The target is an MmyB-like transcription regulator ligand binding domain-containing protein from Actinoplanes, and the sequence here may be just one domain of it: MPFTSFPIPATLDRPEQEGVSTMERDRVGPLLVRLVERLSDHPAIVFSRSGEVLLRTRSAAVLLAEHRLTEVGVTPGSGLRRYQHTLLGELELHRHVLVDPDEHQVLLFFTTVPGSASDEKLRRLM

Its site combines largely nonpolar strand residues with neighboring loops and a few helix residues. The binder is a 114-residue nanobody that starts as: DVQLQESGGGLVQAGGSLRLSCAASGSISRFLMLGWWRQAPGKEREFVARILSSGSTYLADSVKGRFTISIDSAENTLALQMNRLKPEDTAVYYCFAINSEQYWGQGTQVTVSS

Modelled complex:
Amino acid sequence: MPFTSFPIPATLDRPEQEGVSTMERDRVGPLLVRLVERLSDHPAIVFSRSGEVLLRTRSAAVLLAEHRLTEVGVTPGSGLRRYQHTLLGELELHRHVLVDPDEHQVLLFFTTVPGSASDEKLRRLM
Amino acid sequence: DVQLQESGGGLVQAGGSLRLSCAASGSISRFLMLGWWRQAPGKEREFVARILSSGSTYLADSVKGRFTISIDSAENTLALQMNRLKPEDTAVYYCFAINSEQYWGQGTQVTVSS
């Protein structure tokens, strides 16, 4: 589903599903497009300044599919957030948010602690 | 599950002010982005404003200088202060929140009479 506007909540309205298209990718500014290209197959999403999804990496689409990943807490002092995933079970991920200063676009991406159980689980998904 | 509920809408004279609030189930601090869109009858949805967890804001040109977006951590709410309201601001206002998915409220009506 291409997002040309924000969806309405499911209880009131059901807009067409989100997705990534060539036209939406063309809206990503030069800084963030280069960063996403270097993130390889890490789970990453770019939002427009108004919150529209402009780009999802394949791994983000698989990991973050509707209702699969739920944040359940944070691990104090570690910078890790705890998640419950419908397919992978418990995950501990670093959540990274970067803001493009010129386009005001927002890059969200996830990494794991190398060698952790979550690292192995995420690699199997990708 | 995330639930968002708007409040504070109503009827106001042109030039007046309103403050909208959006309450979230669970901690509002878990969202990377929160904001407001609006939709007038028969028109396309229009972006109004958003705020990031860092406090960084962005407002549509049509409301810059008149509207202010903020997070009240003590009340666990998102707020939109709307000043110098115009009839063109009449719409249903929806709050939204984003973590890895997008969530929307049910909307609150704002009507600005001339």

All structures and binding outcomes here are computed predictions, untested by experiment. Numbering runs sequentially along each chain and follows no antibody scheme.

Initially, the binder's CDR1 lies against target V106 and L108, CDR2 meets target R49 and H104, and CDR3 reaches target L64 and H67. The framework covers target F6 to I8 and S50. Each variant is made from the running best, at first the starting design, and compared with it.

What does M33->Q do in the binder's CDR1? It is predicted to impair binding. Methionine rests against target G51 and V106, and glutamine trades that for a hydrogen bond to the backbone of target R49. Binder R30 also loses its backbone bond to target R95. Despite some new packing elsewhere, the polar contact seems a poor replacement for the nonpolar fit.

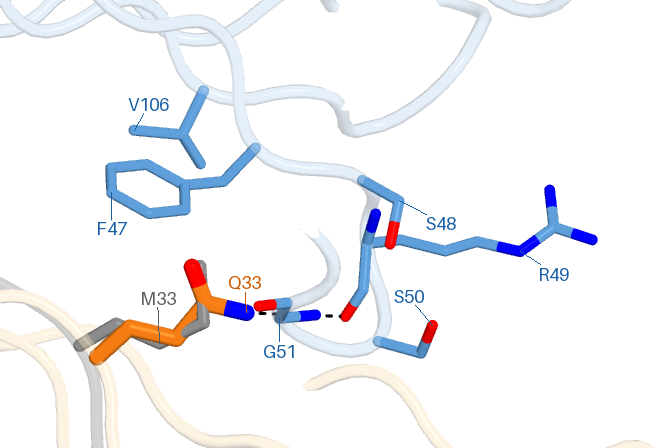
M33->Q near target R49, G51 and V106, with the old side chain gray, the new one orange and target residues blue. Only one of the repeated predictions is pictured each time, with dashes for its possible hydrogen bonds; some don't hold up in repeat predictions, and the text doesn't count them.

How does Y58->M fare in CDR2? Predicted affinity is about unchanged, so tyrosine stays. Methionine gives up the hydrogen bond to target R49 but still lies against that residue and target H104, suggesting that packing matters more here than the bond.

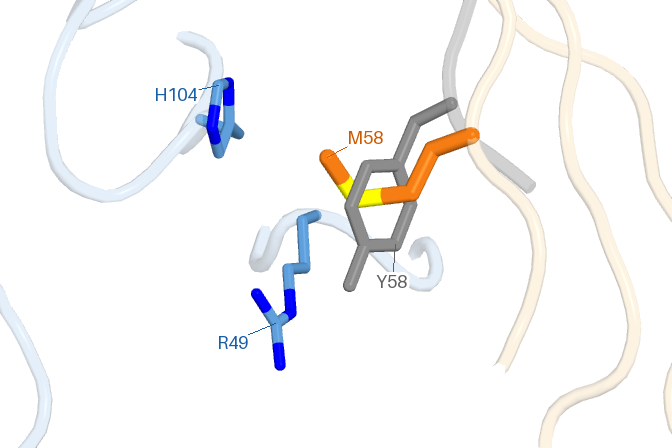
Y58->M beside target R49 and H104.

What follows from L32->N in CDR1? Predicted affinity decreases. Asparagine keeps leucine's contact with target L108 and adds a hydrogen bond to target R95, but bonds from binder R50 to target H104 and binder E101 to target H67 disappear. An amide beside a nonpolar strand may also pay a price for shedding water.

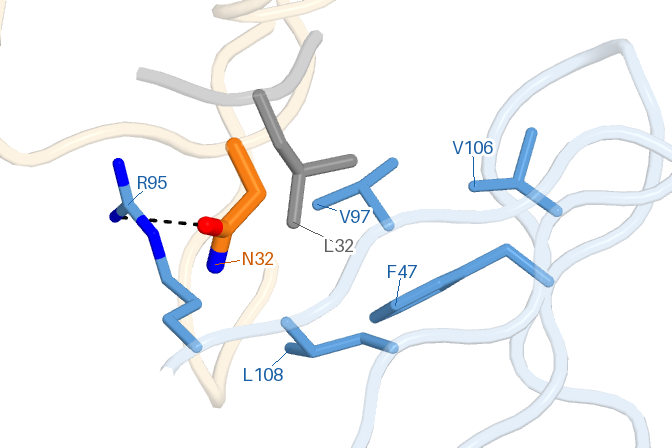
L32->N among target F47, R95, V97 and L108.

And Y58->R, back in CDR2? This variant is far inferior by the score, and it cannot be placed reliably on the target. Tyrosine lies against target R49, so repulsion between the arginines is a plausible cause, though there are no new contacts to inspect.

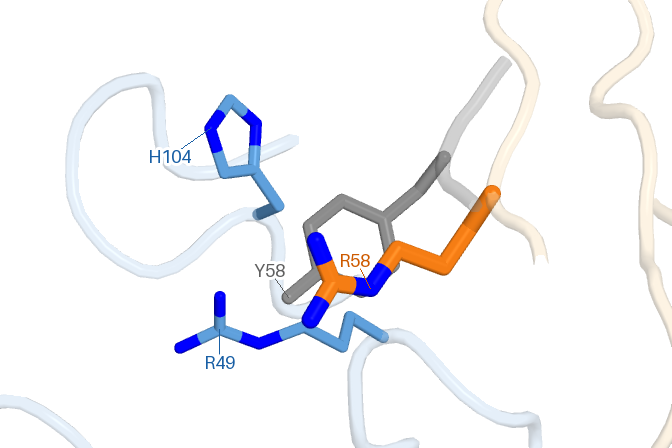
Y58->R with target R49 and H104.

What happens with F31->W + R50->F, spanning CDR1 and CDR2? Predicted affinity decreases sharply, and no dependable binding arrangement emerges. Binder F31 only grazes target R95, whereas binder R50 hydrogen-bonds to the backbone of target R49 and H104. This pair alone cannot show which mutation is responsible.

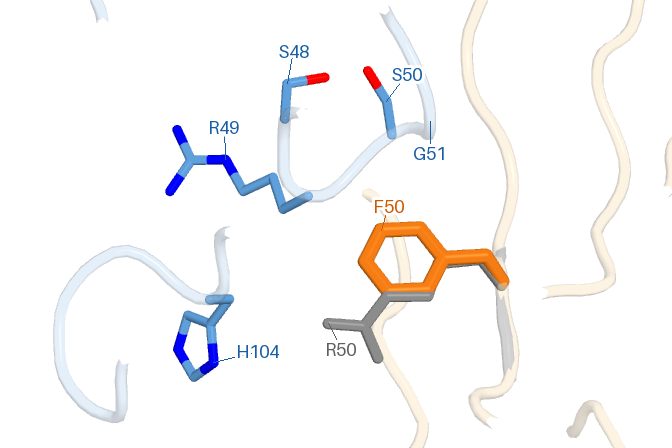
R50->F near target R49, S50 and H104, with the variant laid onto the earlier design's pose.

Where does L32->Q leave the design? It is predicted to impair binding greatly. Glutamine still touches target L108, but the binder shifts, and its R30 and E101 lose their hydrogen bonds to target R95 and H67. As with asparagine, a polar group appears ill suited to this patch.

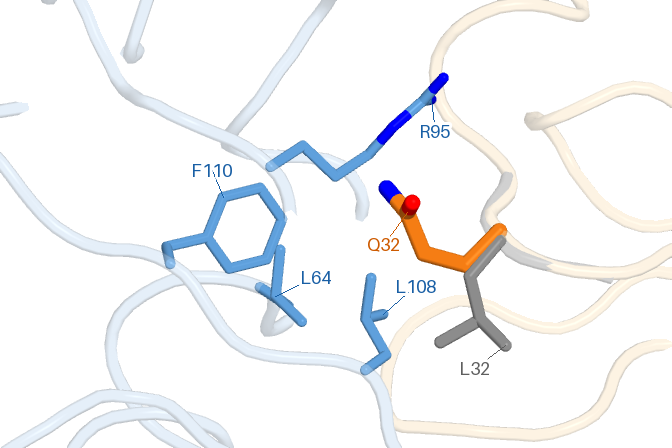
L32->Q near target R95 and L108, with the old binder laid onto the new pose.

Does F96->G, at the base of CDR3, make a difference? The variant is about level by the score and is not kept. Phenylalanine only brushes target S50, and glycine makes no lasting contact. With packing both gained and lost elsewhere, the ring looks dispensable for the interface.

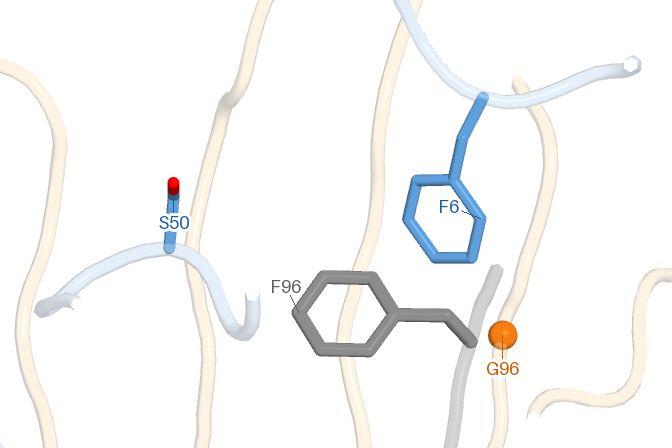
F96->G near target F6 and S50.

What about F96->E at the same position? Predicted affinity decreases steeply, and the binder's placement becomes uncertain. Losing a marginal contact with target S50 does not explain this. One possibility is that a charge is costly where water has little access.

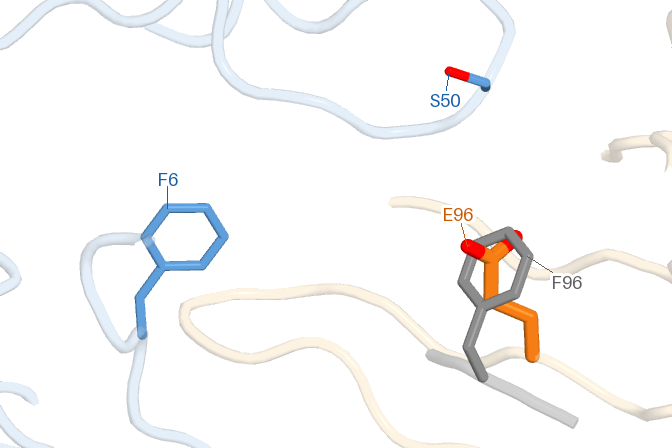
F96->E with target F6 and S50.

What does R50->F do alone? It is predicted to impair binding severely, again leaving no trustworthy pose. A phenyl ring cannot donate arginine's hydrogen bonds to the backbone of target R49 and H104, which probably anchor CDR2. This mutation is enough to account for the earlier pair's result, while the effect of F31->W stays unknown.

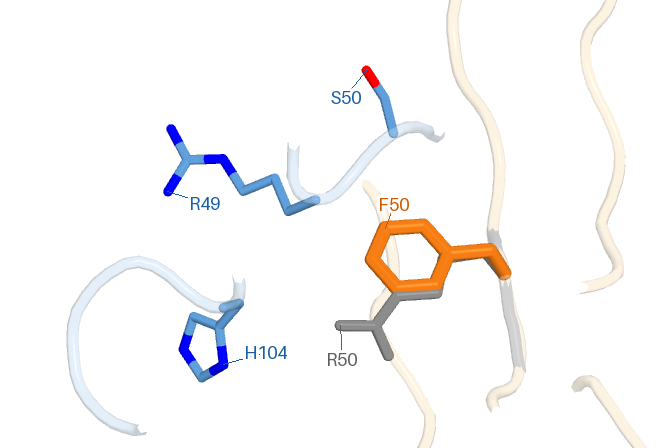
R50->F by target R49, S50 and H104, with the variant overlaid on the earlier design's pose.

How does F96->S compare? Predicted affinity hardly moves, and the running best stands. Serine drops the faint contact with target S50, and the pose shifts, adding packing at binder L32 while costing hydrogen bonds at binder R30 and W37. Position 96 appears to tolerate small neutral residues.

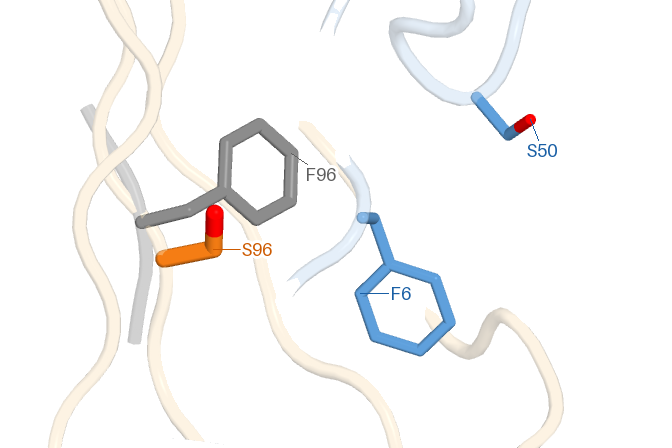
F96->S beside target F6 and S50.

What comes of S100->L + E101->D in CDR3? The pair is predicted to improve binding and becomes the running best. Leucine keeps serine's contact with target L64 and extends to target L69. Aspartate hydrogen-bonds to target H67, whose backbone the glutamate bonds to. Binder L32 also gains target F47 and V97. Broader nonpolar contact may be the reason, but neither mutation is tested alone.

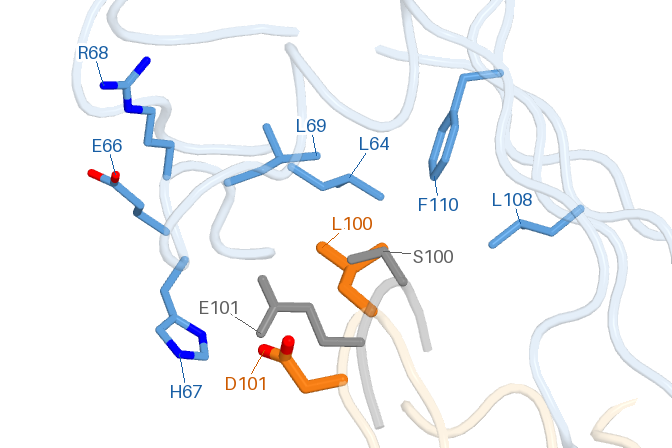
S100->L + E101->D around target L64, H67 and L69.

Does L100->E then change the picture? Predicted affinity stays about the same, so leucine is retained. In a shifted pose, glutamate still meets target L64 and L69, adding a hydrogen bond to target Y83 and a salt bridge with target R95. It also approaches the negatively charged target E71, which may cancel those gains.

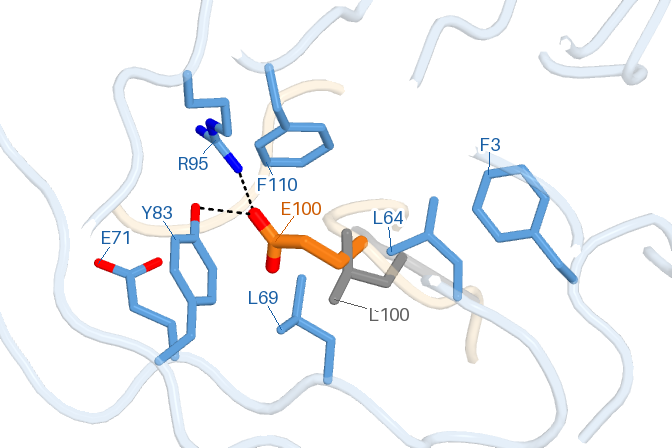
L100->E among target L64, L69, E71, Y83 and R95.

How does CDR1 respond to L32->F? Predicted affinity increases, and the mutation joins the running best. Phenylalanine meets target F47, V97 and L108 just as leucine does, while binder M33 gains contact with target V106. The larger nonpolar ring probably fills this patch more completely, consistent with the poor showing of both amides.

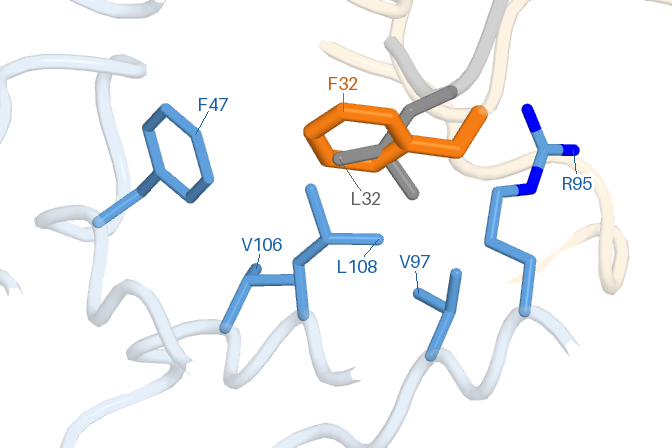
L32->F near target F47, V97 and L108.

What is the effect of R50->N in CDR2? The variant is inferior by the score. Asparagine keeps the hydrogen bond to the backbone of target R49 but loses that to target H104. The binder shifts, and a new salt bridge from its R45 to target E52 does not make up the difference. Arginine's reach seems to matter as well as its ability to donate bonds.

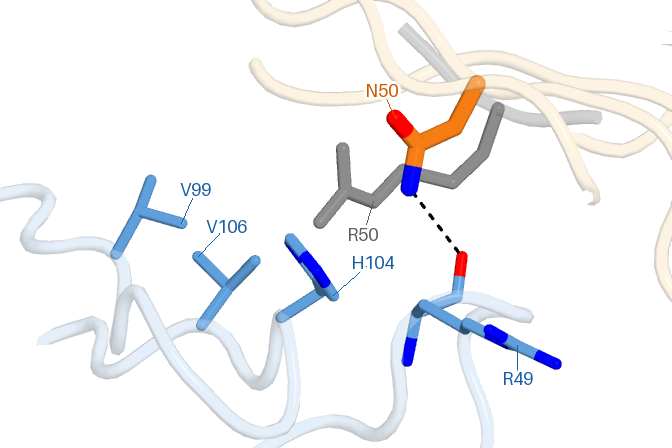
R50->N with target R49, V99, H104 and V106.

And L52->Y, in the same loop? It is predicted to impair binding heavily, with no reliable placement for the binder. Leucine sits against target V106, and the bulkier, hydroxyl-tipped ring may not fit there, although no dependable structure confirms this.

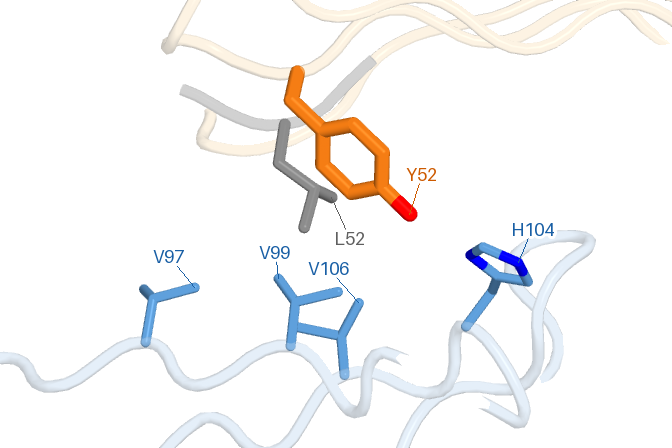
L52->Y near target V97, V99, H104 and V106.

What does I98->W do in CDR3? This variant is superior by the score and becomes the running best. Isoleucine by now only skims target G51, whereas tryptophan lies against target I45 and F47, apparently covering nonpolar surface that was underused. Binder N99 also gains a hydrogen bond to target E71, and binder W37 gains contact with target P9 and E52.

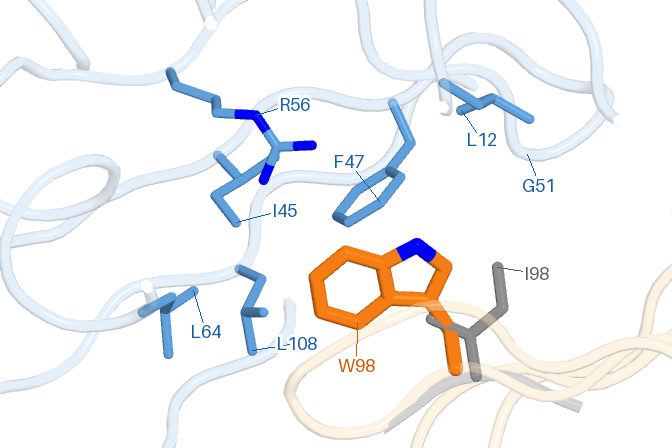
I98->W among target I45, F47 and G51.

How does Y58->Q fare on this background? Predicted affinity decreases, so tyrosine remains. Glutamine hydrogen-bonds to target R49 and H104 but no longer lies along R49, and binder K64 comes near that same positive charge. Together with the methionine result, this suggests that extra hydrogen bonds cannot replace packing against target R49.

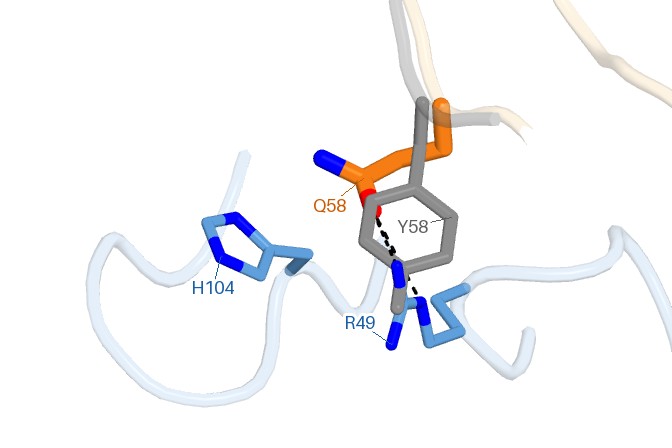
Y58->Q beside target R49 and H104.

The overall best design carries L32->F + I98->W + S100->L + E101->D. It is far superior to the start by the score, and its interface is predicted with confidence. Its sequence is: DVQLQESGGGLVQAGGSLRLSCAASGSISRFFMLGWWRQAPGKEREFVARILSSGSTYLADSVKGRFTISIDSAENTLALQMNRLKPEDTAVYYCFAWNLDQYWGQGTQVTVSS

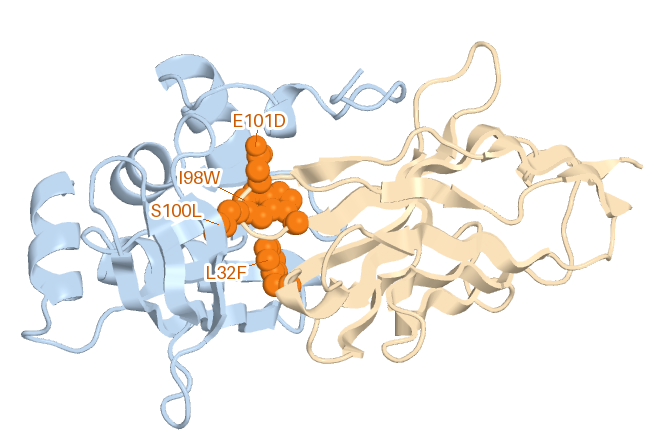
The whole final complex, with the target pale blue, the binder pale orange and side chains that differ from the start as orange spheres.

Against this target, the predictions favor large nonpolar side chains over the strands: binder F32 on target F47, V97 and L108, and binder W98 on target I45 and F47. They also favor binder L100 and D101 as a pair near target L64, L69 and H67, though glutamate serves about equally at 100. In CDR2 they prefer the long hydrogen-bond donor R50, which spans the backbone of target R49 and H104, and a neutral residue at 58, tyrosine or methionine, that lies along target R49.

The same predictions argue against amides at binder positions 32, 33 and 58, phenylalanine or asparagine at 50, tyrosine at 52, arginine at 58 and glutamate at 96. Overall, they favor filling the target's nonpolar patches while preserving CDR2's contacts, and a new hydrogen bond or salt bridge is no guarantee of higher predicted affinity.